Q: The target is bacterial large ribosomal subunit protein uL29.

Target sequence: MKASEARNKTVDELREELLNLRREQFNLRMQQGTGQLAKPAQVKVARRAIARIKTVLNEMAKAGNKA

Starting minibinder: PSRREIKTRRILRGLKRLQRYFNRVANGEHGEEEEDEDDEDDDDGAGEDEYLEDPQPIMDAMLRALDDFQRNLYRRPRLARRALKRIKRLVNKL

This is the structural model for those sequences.
């Protein structure tokens, strides 16, 4: 999910996506630890997606507070 | 294989069991996970784990505990086992 796409979503949609990505990241890291993960880049993709959503959520929280 | 390598393999089997348990819980199955007990040395560390209704902090704690596991797996296998047990307790809260 691109940051521009994330900004078009509601807070509730972003929180749900964030939870799904955290579950995926945890699963991928467990697979990496047990030697089952074929594509280590998937861990990076999940981490970057999480960071993007966190950034947008922080932006939304600051905008709401200023109102 | 060295004794350290054998301990590491045992602990990694525990991680694989935890992975299966996490996937069952994520699919909505809340079974009593059979505990794998050789833990007489466990720090009670019962910490004031607050009942968290929001799964986001639980996932953050699980990710931090997994970092501890990976950091300690080869040098301090007892600490790595402790980290796995903490993760299991956190999964029970999901």
């Amino acid at each position: 999910m691109k940051a521009s796409e994330a900004r078009n979503k509601t807070v509730d949609e972003l929180r749900e996506e964030l939870l799904n990505l955290r579950r995926e990241q945890f699963n991928l890291r467990m697979q990496q630890g047990t030697g089952q993960l074929a594509k280590p880049a998937q861990v990076k993709v999940a981490r970057r997606a999480i960071a993007r959503i966190k950034t947008v959520l922080n932006e939304m929280a600051k905008a709401g507070n200023k109102a | 294989p060295s004794r350290r390598e054998i301990k590491t393999r045992r602990i990694l089997r525990g991680l694989k069991r935890l992975q299966r348990y996490f996937n069952r819980v994520a699919n909505g199955e809340h079974g009593e996970e059979e505990e794998d007990e050789d833990d007489e040395d466990d720090d009670d560390g019962a910490g004031e784990d607050e009942y968290l209704e929001d799964p986001q902090p639980i996932m953050d704690a699980m990710l931090r505990a997994l970092d501890d596991f990976q950091r300690n797996l080869y040098r301090r296998p007892r600490l790595a086992r402790r980290a796995l047990k903490r993760i299991k307790r956190l999964v029970n809260k999901l």

A: All structures and outcomes discussed here are computed predictions, not experimental measurements.

Q: What does L63→E, in the binder's helix 3, do?

A: Predicted affinity increases, and this design becomes the reference, the one that new mutations are made on and compared with. Leucine lies against target Q25 and F26, whereas glutamate forms a salt bridge with target R22, probably a better use of a position near that positive charge. Elsewhere, binder L18 gains contact with target M30, while binder Q56 loses target R15 and L19.

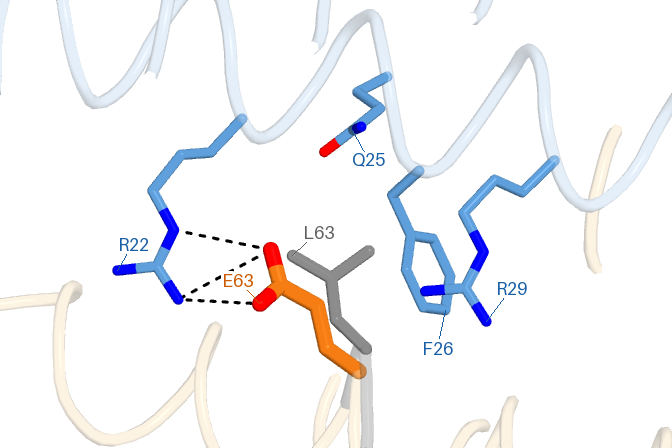
L63→E beside target R22, Q25, F26 and R29, with the old side chain gray, the new one orange and target residues blue. Here and below, any dashes link polar atoms that lie close in one sampled model; only those that persist from model to model count as bonds in the text.

Q: And F22→Y, in helix 1?

A: It ranks about the same, so the reference stays. Both rings nestle among target R23, F26, N27 and M30. Tyrosine adds a hydrogen bond to the backbone of R23, which may only repay the cost of taking its hydroxyl out of water.

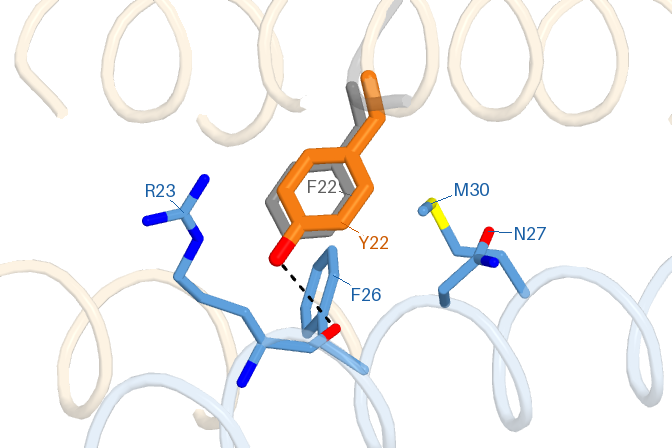
F22→Y among target R23, F26, N27 and M30.

Q: What about L12→I, earlier in that helix?

A: Predicted affinity is essentially unchanged, and leucine stays. It grazes target G33 and T34, and isoleucine grazes only T34, so little seems to depend on this side chain's shape.

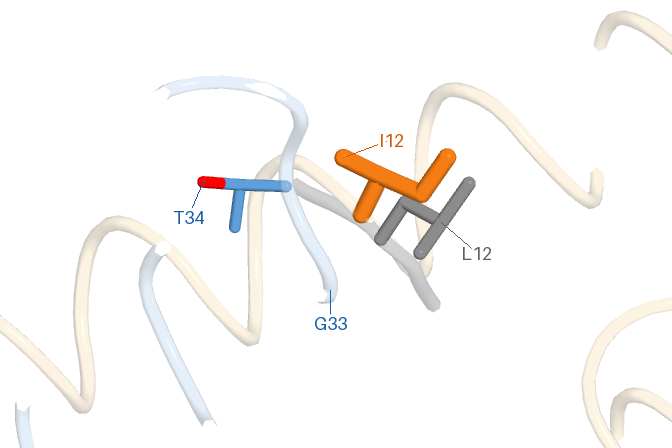
L12→I near target G33 and T34.

Q: How does D60→T fare in helix 3?

A: It ranks level with the reference and is not kept. A salt bridge to target R22 becomes a hydrogen bond. A neutral partner may suffice because binder E63 already pairs with that arginine.

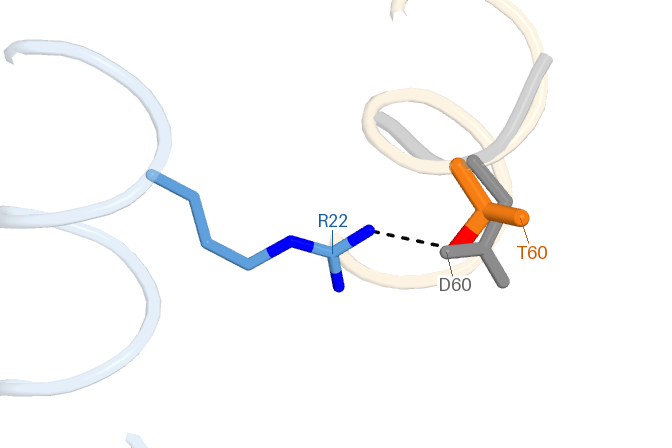
D60→T beside target R22.

Q: And D67→N, further along?

A: This is an equally good predicted binder, and aspartate stays. The salt bridge with target R29 gives way to a hydrogen bond, suggesting that the charge here is dispensable.

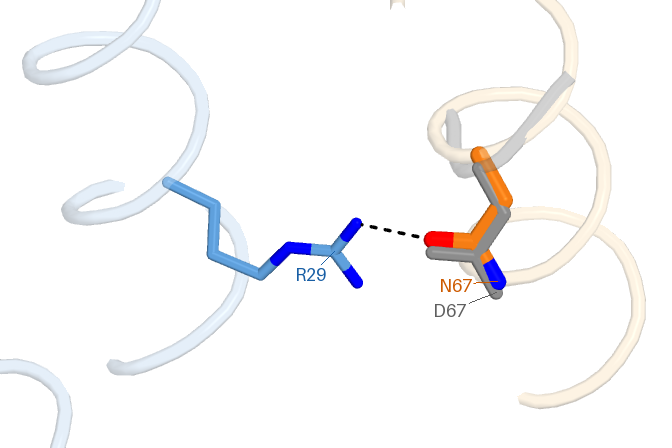
D67→N beside target R29.

Q: What if K16→H in helix 1 comes with L66→N in helix 3?

A: Predicted affinity decreases, so both are dropped. Histidine hydrogen-bonds to target Q36, which lysine only brushes. Leucine 66 touches target F26 and R29, but asparagine keeps only F26. Binder L12 and Q70 gain contacts, while binder L15, L18 and Q19 lose contacts with target G33 or M30. Poorer nonpolar packing may be the cause, though neither mutation is isolated.

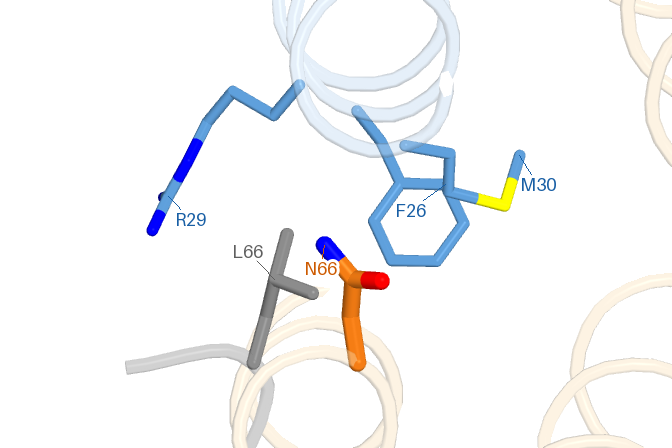
L66→N beside target F26, R29 and M30.

Q: How about L66→H with I87→A, in helix 4?

A: The pair ranks far lower and is discarded. In the reference, both residues touch target F26, and binder L66 also meets target R29. The variant cannot be placed reliably on the target, so its contacts are unknown. A polar ring and a much shorter side chain plausibly break up the nonpolar surroundings of F26.

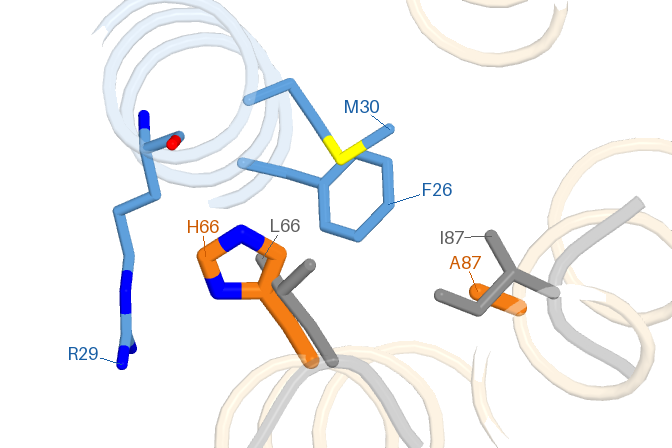
L66→H and I87→A with target F26, R29 and M30.

Q: And E63→L with I87→K?

A: This is a far poorer predicted binder, with no dependable docking, and the reference stands. It gives up the glutamate that pairs with target R22 and puts a charge where isoleucine meets target F26. Since the starting design docks with L63, lysine is the likelier cause of so large a drop.

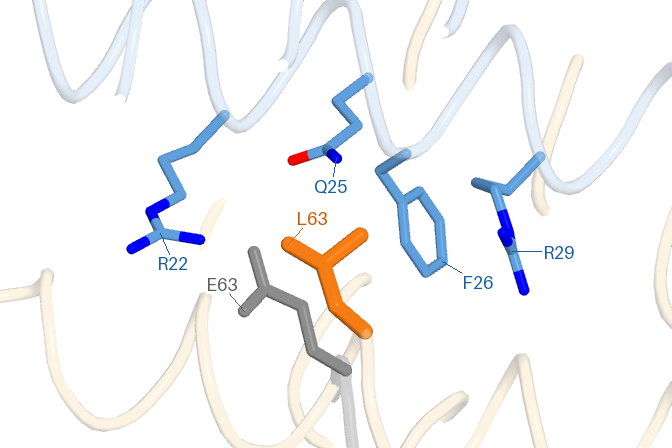
E63→L with target R22, Q25, F26 and R29.

Q: What happens with F22→Y plus M59→D, in helix 3?

A: Predicted affinity decreases sharply, and neither is kept. Methionine lies across target R22, R23 and F26, while the variant has no trustworthy placement. Tyrosine alone is neutral, which points to aspartate. Despite the nearby arginines, a short acid apparently cannot replace a long nonpolar side chain.

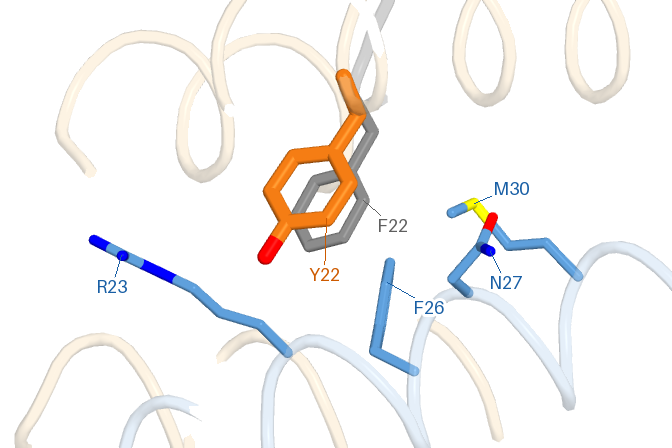
F22→Y laid onto the earlier design's pose, with target R23, F26, N27 and M30.

Q: What does K16→F do by itself?

A: The ranking hardly moves, so lysine stays. Phenylalanine rests against target Q36, where lysine only skims T34 and Q36. Extra contact at this edge seems to be worth little.

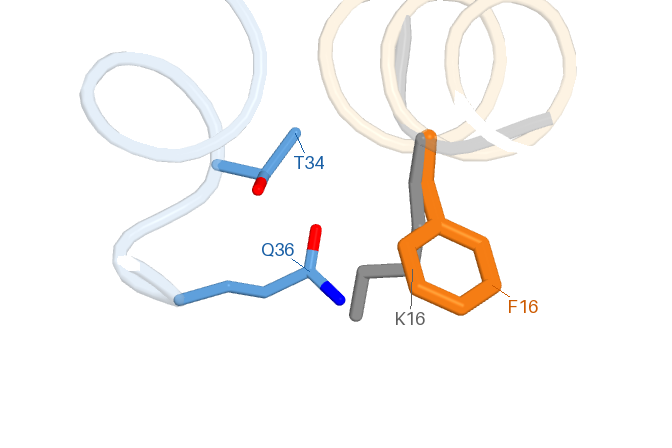
K16→F near target T34 and Q36.

Q: And Q56→W, near the start of helix 3?

A: Predicted affinity holds steady, as does the reference. Glutamine touches target L18 and hydrogen-bonds to target R22; tryptophan spreads over target R15, L18, L19 and R22. The broader packing may just offset the lost hydrogen bond.

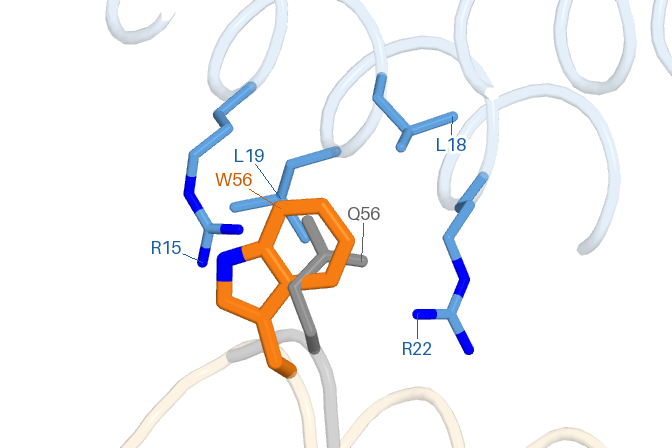
Q56→W against target R15, L18, L19 and R22.

Q: What about E50→D, in helix 2?

A: It ranks about the same and is not adopted. Neither acid makes lasting contact with the target, and the charge is conserved.

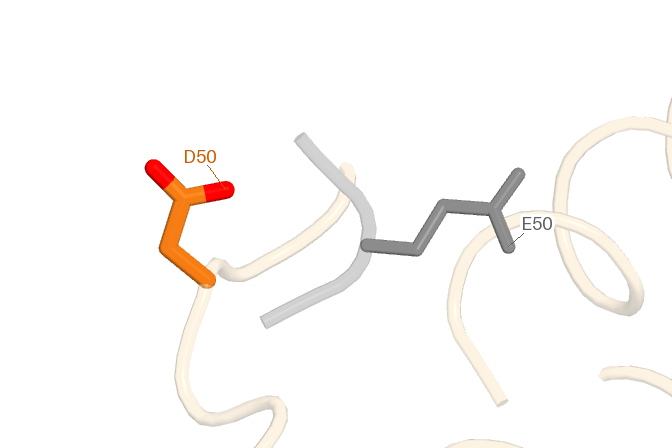
E50→D, with the old binder laid onto the new pose and no target residue close enough to draw.

Q: This step combines T8→V and F22→Y in helix 1, E53→H in a loop, and D60→T. What is the result?

A: The combination is expected to enhance affinity and becomes the reference. Tyrosine adds its hydrogen bond to the backbone of target R23, threonine replaces the salt bridge to target R22 with a hydrogen bond, and binder Q56 regains its bond to the backbone of target R15. Positions 8 and 53 have no persistent target contact before or after. Since F22→Y and D60→T are each neutral alone, the contacts do not single out a cause.

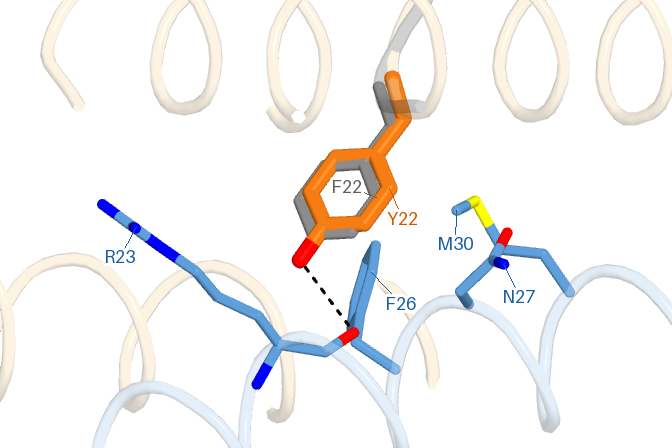
F22→Y in the combined variant, among target R23, F26, N27 and M30.

Q: What about L15→N and N23→L in helix 1, with P55→M and M59→L in helix 3?

A: The design ranks far lower and is set aside, with no reliable bound arrangement. In the reference, binder L15 covers target M30, G33 and T34, and binder N23 hydrogen-bonds to target N27. Binder P55 and M59 touch target L19, with M59 also spanning target R22, R23 and F26. Reversing the polarity at 15 and 23 could spoil both matches, but any of the four may contribute.

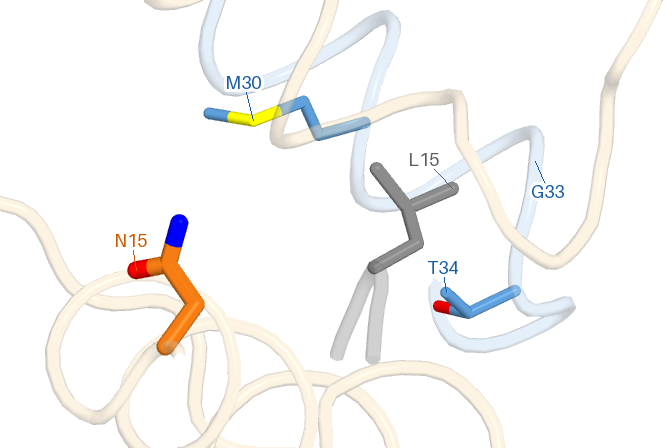
L15→N laid onto the earlier design's pose, with target M30, G33 and T34.

Q: And Q19→T with Y22→D, both in helix 1?

A: These are expected to reduce affinity greatly and are not kept. Glutamine hydrogen-bonds to target N27 and touches M30 and Q31, while tyrosine sits among target R23, F26, N27 and M30. Neither replacement holds a contact, the binder shifts, and its L15, K16 and L18 lose contacts too. The shorter side chains probably cannot fill this space.

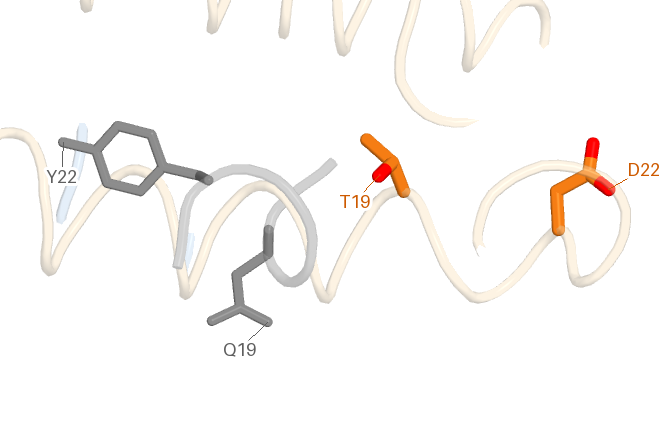
Y22→D and Q19→T, with the old binder laid onto the new pose and no target residue close enough to draw.

Q: How does Y22→F fare alongside P57→D, in helix 3?

A: This is a better predicted binder and the new reference. Phenylalanine keeps the ring's packing but loses the hydrogen bond to target R23. Neither residue at 57 steadily touches the target, so the contacts do not explain the gain. Aspartate can stabilize the beginning of a helix, which is one untested possibility.

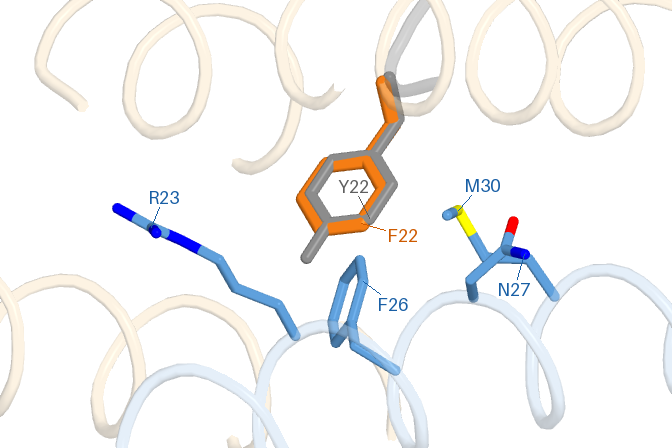
Y22→F among target R23, F26, N27 and M30.

Q: What of L15→K, F22→Y, Q56→L and E63→D together?

A: Predicted affinity decreases steeply, and the reference is retained. Lysine touches target M30 and bonds to its backbone but loses G33 and T34. Tyrosine bonds to the backbone of target R23 but no longer packs against R23 or M30. Leucine trades hydrogen bonds to target R15 and R22 for packing along target R15, L18 and L19. Aspartate pairs with target R29 as well as R22, while binder Q19 and Q70 lose their hydrogen bonds. These scattered losses seem to outweigh the added salt bridge.

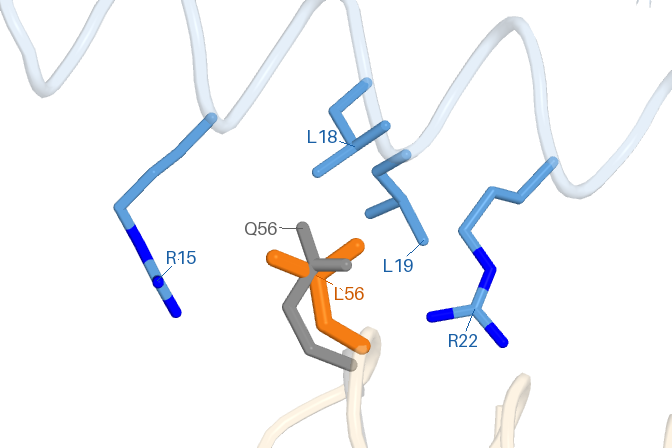
Q56→L against target R15, L18, L19 and R22.

Q: And Q19→N, F22→N, E63→R and L66→I?

A: This variant ranks far lower and is dropped; its position on the target is uncertain. It shortens the amide that reaches target N27, removes the ring beside target F26 and M30, and reshapes the side chain against target F26 and R29. It also puts a positive charge near target R22. Each could hurt, and their effects cannot be separated.

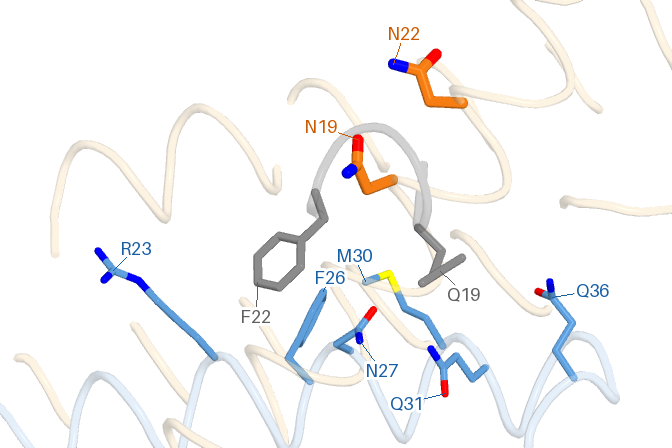
F22→N and Q19→N laid onto the earlier design's pose, with target R23, F26, N27, M30, Q31 and Q36.

Q: Which design is best overall?

A: The reference carrying T8→V, E53→H, P57→D, D60→T and L63→E, with phenylalanine restored at 22. It ranks far higher than the start, and its interface is confidently predicted.

Final sequence: PSRREIKVRRILRGLKRLQRYFNRVANGEHGEEEEDEDDEDDDDGAGEDEYLHDPQDIMTAMERALDDFQRNLYRRPRLARRALKRIKRLVNKL

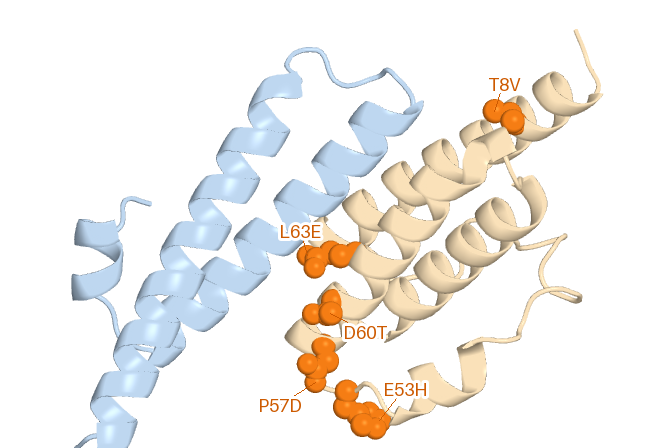
The final complex, with the target pale blue, the binder pale orange and side chains that differ from the start as orange spheres.

Q: What does this target want from a binder?

A: The predictions favor nonpolar cover for target F26 and M30: an aromatic ring at binder position 22, methionine at 59, and binder L15, L18, M62, L66 and I87 around them. Much of that evidence comes from combined mutations, and L18 and M62 are supported only by their contacts.

Around this patch they favor polar partners. Target R22 takes glutamate at 63 and hydrogen bonds from binder Q56 and T60, target N27 takes binder Q19 and N23, and target R29 takes binder D67 and Q70. The single mutations at 12, 16, 50, 56, 60 and 67 make little difference.

They disfavor designs that put polar or charged residues at 15, 59, 66 or 87, or that lose the ring at 22. An added hydrogen bond or salt bridge does not by itself ensure higher predicted affinity.